A nanobody against a cyanobacterial HNH endonuclease

The target is an HNH endonuclease from Cyanophyceae, possibly a single domain of it: MGRHPQVNQRVVLLLKRQKGICPFCRLFFRDRDLLEIDHIIPRSQGGLDEFKNLQLLHRHCHDAKSAKDSR

The starting binder is a 124-residue nanobody: QVQLVESGGGLVQAGGSLRLSCAASRRTSILLFMAWFRQAPGKEREFVAKISFITGTITYGDSVKGRFTISRDKGKNTVYLQMDSLKPEDTAVYYCAAQFLEGLGDPFLSRFYWGQGTQVTVSS

The predicted pose of the binder on its target:
Amino acid sequence: MGRHPQVNQRVVLLLKRQKGICPFCRLFFRDRDLLEIDHIIPRSQGGLDEFKNLQLLHRHCHDAKSAKDSR
Amino acid sequence: QVQLVESGGGLVQAGGSLRLSCAASRRTSILLFMAWFRQAPGKEREFVAKISFITGTITYGDSVKGRFTISRDKGKNTVYLQMDSLKPEDTAVYYCAAQFLEGLGDPFLSRFYWGQGTQVTVSS
């Protein structure tokens, strides 16, 4: 699951679309940053598991977004 | 661990040329970019050039723009720096750098790596 080539291909495409920037904080991914794949519209709110509904975020940005989404 | 190996440094007369290369050891990680920095004695480390392995975007430092060219080998984690019209002011240790995303994706860890450097000396 975690090492599947399709996951890496997906991450490369997200990085290309995002130009190496986290869309939540608008900063580049820097040394020692932790990064996670995030559903733009959460699955719990009807978001689909498809590429256009995915983004790559800093872990701390993902946590912040998740807190806002659950409100 | 990623190892970066620089080569191509040396002594050259002003106006001359050198080509540096840097190879990163193979990994299953995602390579974001490779870059060159330099440091002359008594000075802070200076950005020279970088190339994104994701988009192909290239950026140069102001002091080398127009004289230096960064490129990569598509089939390898290897970057080159062609240095033309060299000046004594270009004398420095040149460092290769690379940024990778490591891990299995829950989460990825972004890591920056440095080479040991290669000396470039430009005599008048």

The site combines a helix bearing target Val11, Val12, Leu15 and Lys16 with a loop at Phe29 to Asp31 and the strand that follows, Arg32 to Ile37. The binder initially sets Ile30 of CDR1 and Ile54 of CDR2 against the helix, while CDR3 runs along the strand, making backbone hydrogen bonds through Phe108 and Ser110. Numbering is sequential along each chain rather than by an antibody scheme.

All structures here are predicted, and the binding outcomes are computed from them rather than measured. Each trial makes substitutions in the working design, the best binder up to that point, and is compared with it.

Trial 1 is P107S in CDR3, a probable improvement in predicted binding. The proline rests against target Leu34, Glu36 and Arg59. Serine instead hydrogen-bonds to Glu36 and Arg59 and, through its backbone, to target Arg3, which binder Phe108 now also touches. A small polar residue seems better matched to these charged neighbours. P107S joins the working design.

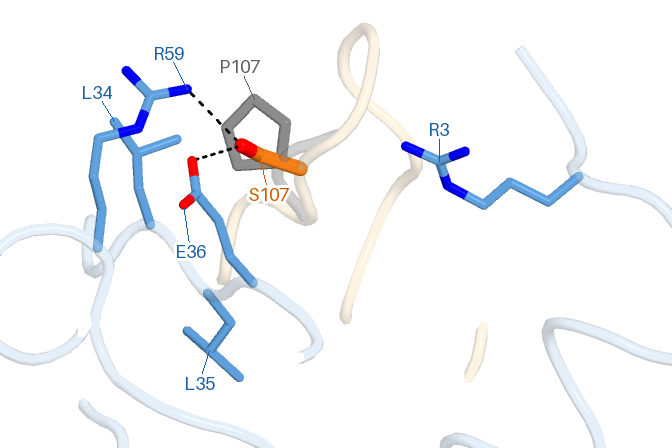
P107S beside target Arg3, Glu36 and Arg59, with the old side chain gray, the new one orange and target residues blue. In every panel, a dashed line is a polar contact in that particular model; a bond that most other predictions lack is treated as absent in the text.

In trial 2, I54F in CDR2 makes predicted binding weaker. Isoleucine lies against target Leu15 and Lys16, whereas the ring keeps Leu15 but trades Lys16 for Lys19 and Gly20. The compact, branched side chain may fit the end of this helix better, so Ile54 stays.

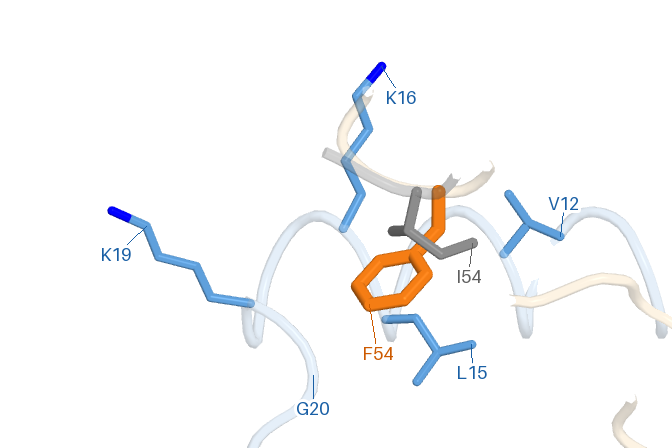
I54F with target Leu15, Lys16, Lys19 and Gly20.

Trial 3 pairs I54W with F112L in CDR3, and the variant is predicted to associate far less readily. Tryptophan covers target Leu15, Lys16 and Lys19, and Leu112 preserves the phenylalanine's contacts with target Asp31. Elsewhere, binder Gln99 loses its hydrogen bond to target Phe29, and binder Ser110 no longer nestles against target Asp33. Bulk at 54 may be disturbing the fit, but the two substitutions cannot be separated, and neither is kept.

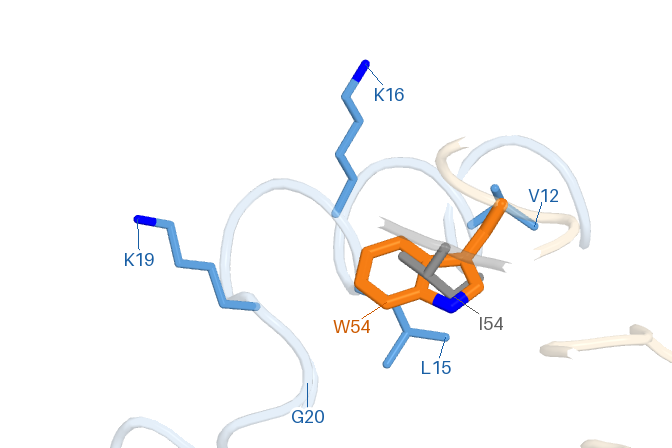
I54W with target Leu15, Lys16 and Lys19.

Consider trial 4, Q99L with S110M, both in CDR3. Predicted affinity is raised. Leu99 gives up the glutamine's hydrogen bond to the backbone of target Phe29 and finds no steady partner. Met110 loses the serine's bond to target Arg30 but lies against Phe29 and Arg30, while retaining the backbone pairing with target Arg32 and Asp33. Burying a flexible hydrophobic side chain plausibly outweighs the lost bonds, though either substitution could contribute. Both are carried forward.

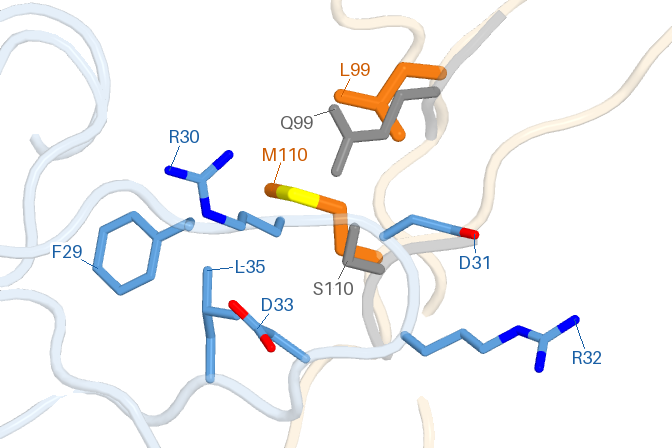
S110M and Q99L with target Phe29 through Asp33.

F108N, in trial 5, strongly disfavors binding in the prediction. Phe108 sets its ring against target Val7 and Val11 while its backbone pairs with target Leu35. With asparagine, the binder cannot be placed reliably. A small polar amide presumably cannot replace the ring on this hydrophobic patch, and Phe108 is retained.

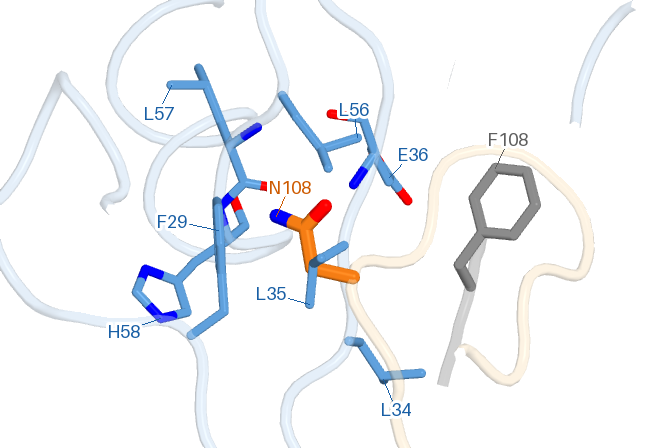
F108N laid onto the earlier design's pose, near target Leu34, Leu35, Glu36 and Leu56.

Trial 6 is T55R in CDR2, a probable wash for predicted binding. Threonine touches target Lys16, while arginine makes no lasting contact. That contact seems to be worth little, and the working design keeps Thr55.

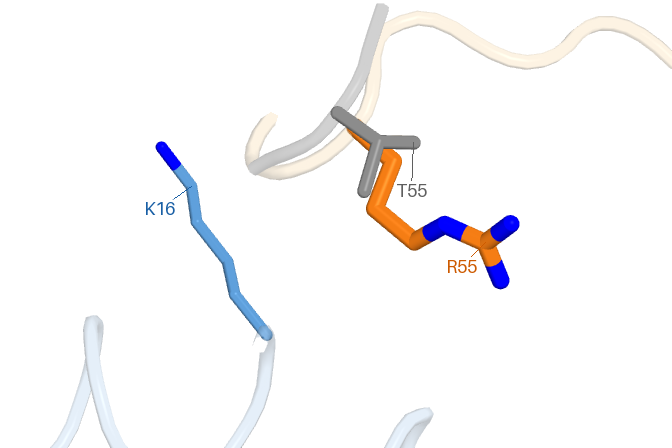
T55R with target Lys16.

In trial 7, T28Y in CDR1 with L101F, M110L and R111K in CDR3 makes predicted binding much weaker. Tyr28 loses the threonine's marginal contact with target Asn8, and Lys111, like the arginine, only grazes the target. Phe101 extends from target Leu15 to Val11, Leu35 and Leu56, and Leu110 adds Leu35 to the methionine's partners. Crowding around Leu35 is conceivable, but the contacts do not explain so large a loss. All four are discarded.

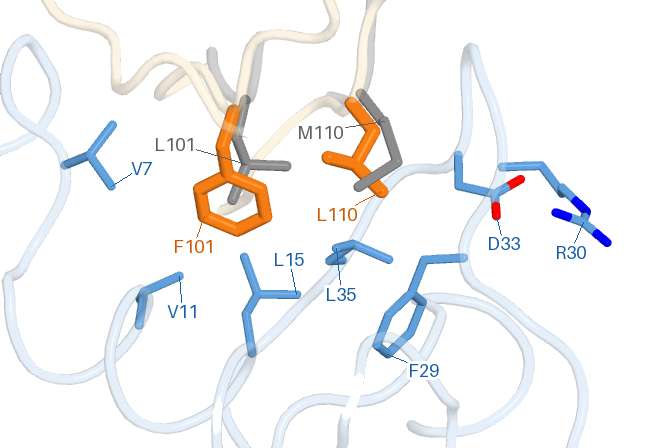
M110L and L101F with target Val11, Leu15, Phe29, Arg30 and Leu35.

Trial 8 makes M110F alone, and this variant is predicted to associate less readily. The ring keeps the methionine's contacts and reaches target Leu15, Asp33 and Leu35 too, but binder Ile30 comes away from target Val11. A rigid ring may prop the surfaces apart where methionine can adapt. Met110 remains.

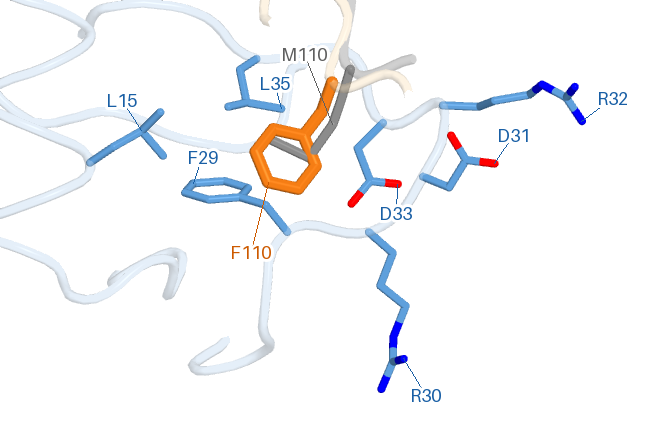
M110F with target Leu15, Phe29, Arg30, Asp33 and Leu35.

Consider trial 9, which combines I54R, F108G, R111V and F112L. Predicted affinity is sharply lowered, and the binder adopts a different pose. Gly108 loses hold of the target, and Arg54 meets target His4 rather than Val12. Val111 now lies against target Arg32 and Leu34, and Leu112 pairs with the backbone of target Arg32 and Asp33, the roles previously held by binder 109 and 110. CDR3 has apparently slipped two residues along the strand, perhaps for want of the ring at 108. None is kept.

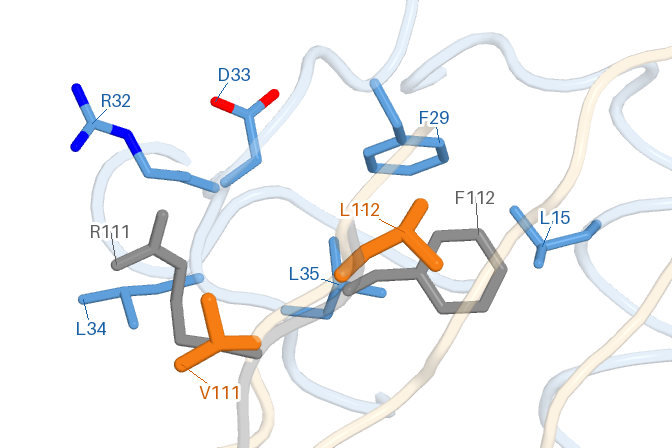
F112L and R111V with target Leu15 and Arg32 through Leu35, the old binder laid onto the new pose.

L109I in CDR3, in trial 10, disfavors binding in the prediction. Both isomers lie against target Arg32 and Leu34, so the contacts alone give no reason. Branching next to the backbone may suit this spot less well than leucine's more distant fork. Leu109 stays.

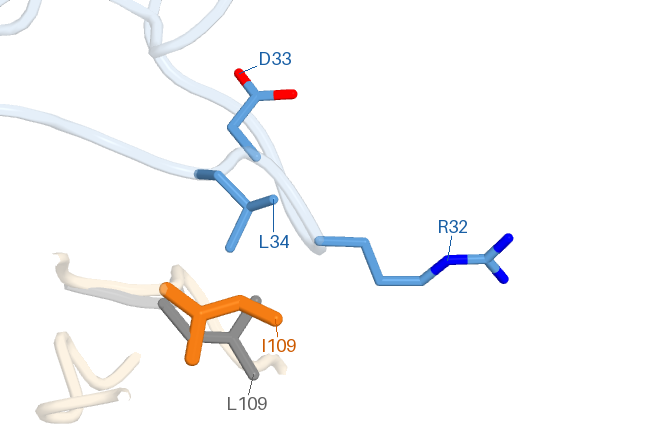
L109I with target Arg32, Asp33 and Leu34.

Trial 11 brings together I30F, F108Q, R111K and F112L, a probable severe impairment of predicted binding. No dependable pose emerges. Binder Ile30 had been resting on target Asn8, Val11 and Val12, and Phe108 on Val7 and Val11, so both contacts with that patch change at once. The amide at 108 is a suspect, given F108N, but it is not isolated here. The set is dropped.

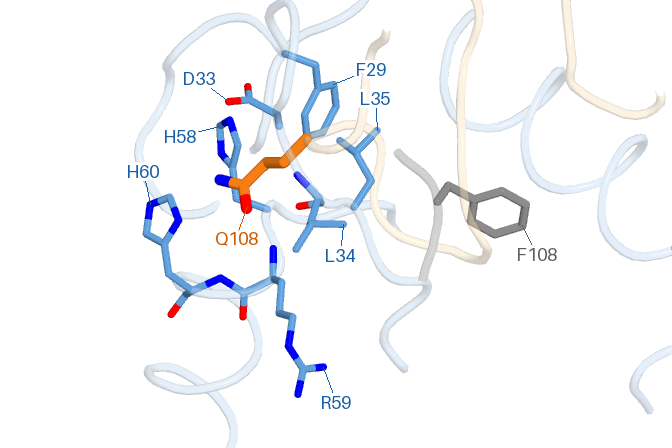
F108Q laid onto the earlier design's pose, near target Asp33, Leu34 and Leu35.

In trial 12, L32Y in CDR1 with L104R, S107Y and F108D in CDR3 makes predicted binding far weaker. The model cannot settle on a complex. Previously, binder Leu32 touched target Leu15, Leu104 brushed target Leu34, and Ser107 hydrogen-bonded to target Glu36. Putting a charge in place of the ring at 108 is probably costly, although the other substitutions may share the blame. The working design is unchanged.

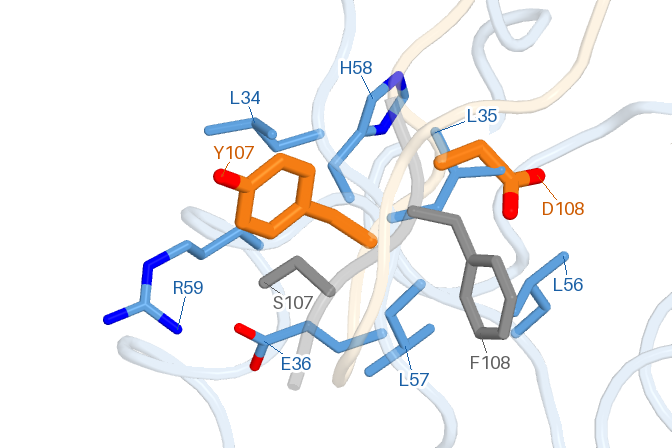
F108D and S107Y laid onto the earlier design's pose, near target Leu35, Glu36 and Arg59.

Trial 13 makes L109V, and the variant is predicted to associate much less readily. Valine still touches target Arg32 and Leu34, but it is branched like isoleucine and shorter than leucine. The larger penalty suggests that reach matters as well as shape. Leucine is retained.

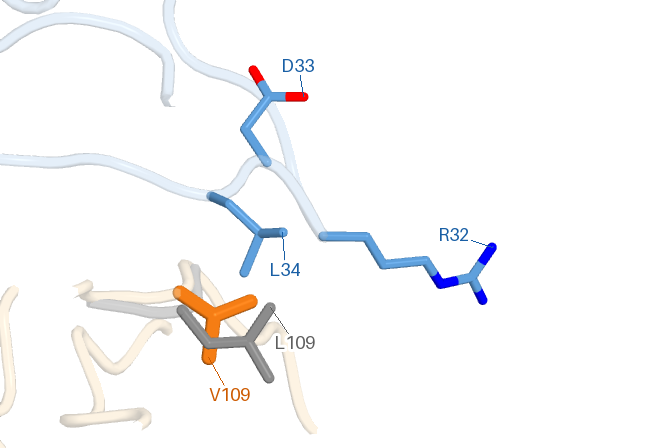
L109V with target Arg32, Asp33 and Leu34.

Consider trial 14, F108L with F112E. Predicted affinity is lowered. Leu108 holds on to target Val11 and the backbone pairing with Leu35, but no longer reaches Val7. Glu112 keeps the backbone bond to target Asp31 while bringing a like charge close to it. Either could account for the loss, and neither is kept. The pose survives, which suggests that leucine partly stands in for the ring.

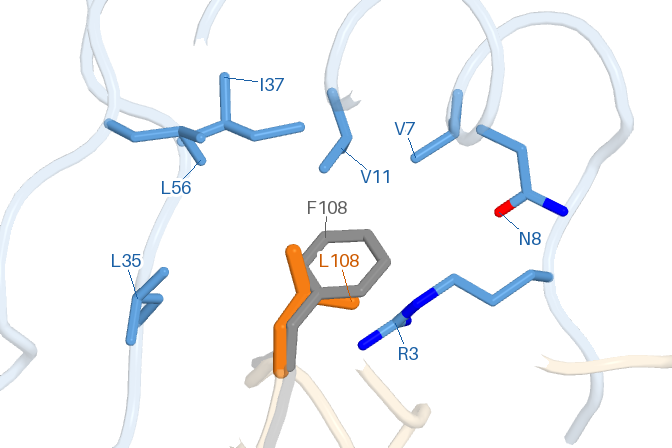
F108L with target Val7, Val11 and Leu35.

L109D, in trial 15, heavily disfavors binding in the prediction, which yields no trustworthy placement. Aspartate might seem a natural partner for target Arg32, but the leucine probably uses that residue's aliphatic stem, together with target Leu34, as a hydrophobic surface. Leu109 stays.

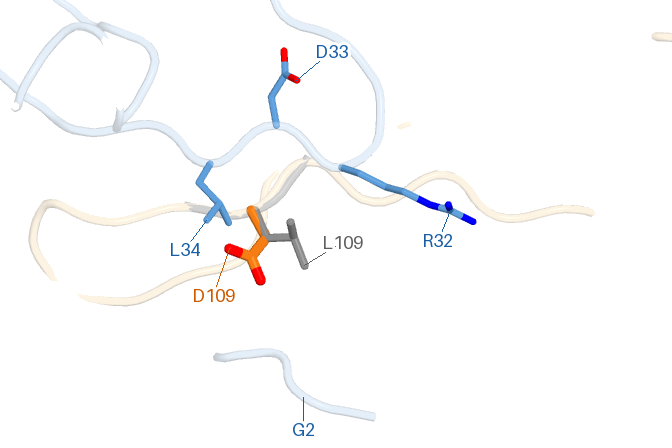
L109D with target Arg32, Asp33 and Leu34.

Trial 16 combines T28N, L32T, E102I and F112R, a probable improvement in predicted binding. Where Thr28 skimmed target Asn8, Asn28 hydrogen-bonds to the backbone of target Val7. Ile102 lightly touches Val7, whereas the glutamate had no steady contact, and binder Thr32 eases away from target Leu15. Arg112 keeps the backbone bond to target Asp31 and offers a complementary charge, though no salt bridge is seen. The pose shifts, bringing binder Ile30 onto Val7 and Leu15 and costing Ser107 its bond to target Glu36. No single substitution can be credited, and all four enter the working design.

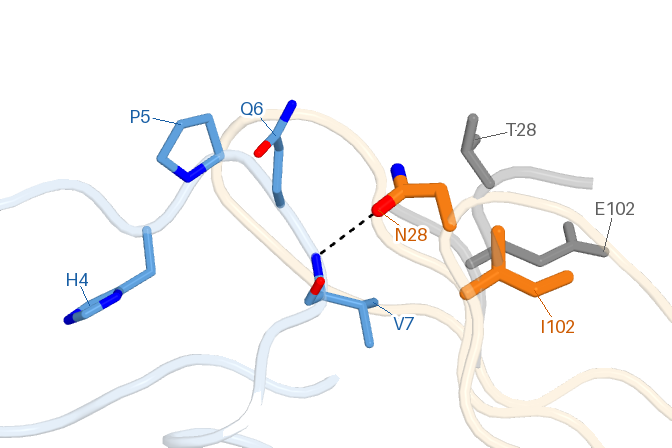
T28N and E102I with target His4 through Val7.

In trial 17, N28Y, T55I, L109R and R111P make predicted binding far weaker, leaving no credible pose. The substitutions remove the asparagine that bonds to target Val7, the threonine touching target Lys19 and the leucine lying on target Arg32 and Leu34, and they put a proline beside the paired backbone. Arginine facing Arg32 is a likely contributor, but the causes are entangled. None is adopted.

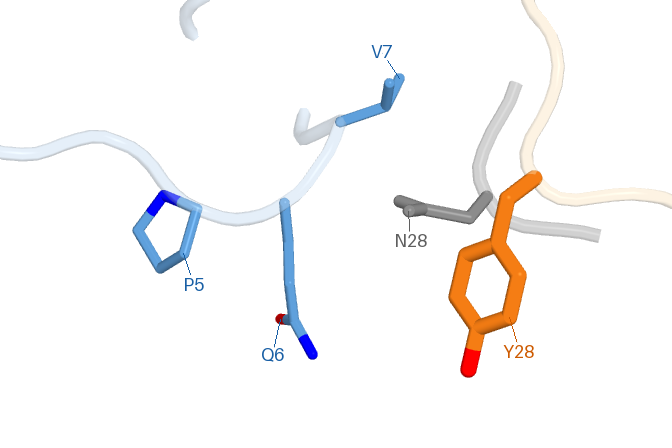
N28Y laid onto the earlier design's pose, near target Pro5, Gln6 and Val7.

The best design overall comes from trial 16 and carries T28N, L32T, Q99L, E102I, P107S, S110M and F112R. It has a confidently modelled interface and is predicted to bind far better than the starting nanobody.

Its sequence is: QVQLVESGGGLVQAGGSLRLSCAASRRNSILTFMAWFRQAPGKEREFVAKISFITGTITYGDSVKGRFTISRDKGKNTVYLQMDSLKPEDTAVYYCAALFLIGLGDSFLMRRYWGQGTQVTVSS

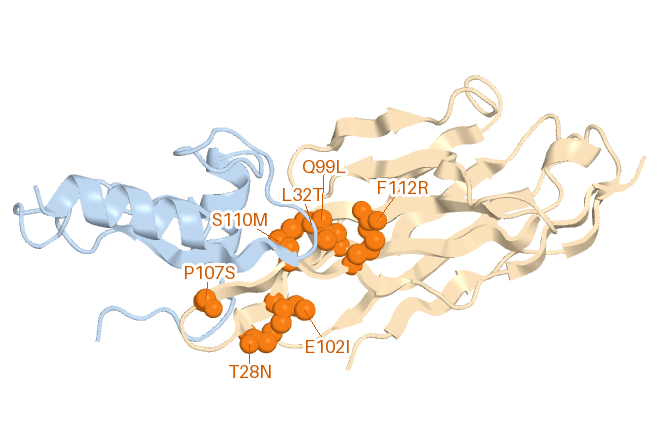
The whole final complex, with the target pale blue, the binder pale orange and side chains that differ from the start as orange spheres.

For this target, the predictions favor a CDR3 that pairs its backbone with the strand from Arg32 to Leu35 and presents well-fitted hydrophobic side chains. They favor phenylalanine at binder 108, which in the best design contacts target Val7, Val11, Leu35, Ile37 and Leu56; leucine at 109, over target Arg32 and Leu34; and flexible methionine at 110, against target Phe29 and Arg30. Isoleucines at binder 30 and 54 cover the helix. At the polar rim, serine at 107 suits target Arg59, and binder Asp106 forms a salt bridge with target Arg3. Asn28 and Arg112 appear compatible with the site, though their individual value is unproven.

The predictions argue against polar residues or glycine at 108, shorter, beta-branched or charged residues at 109, aromatic rings at 54 and 110, and possibly an acid at 112. Extra contacts from bulkier side chains often come with weaker predicted binding here, so fit appears to matter more than size.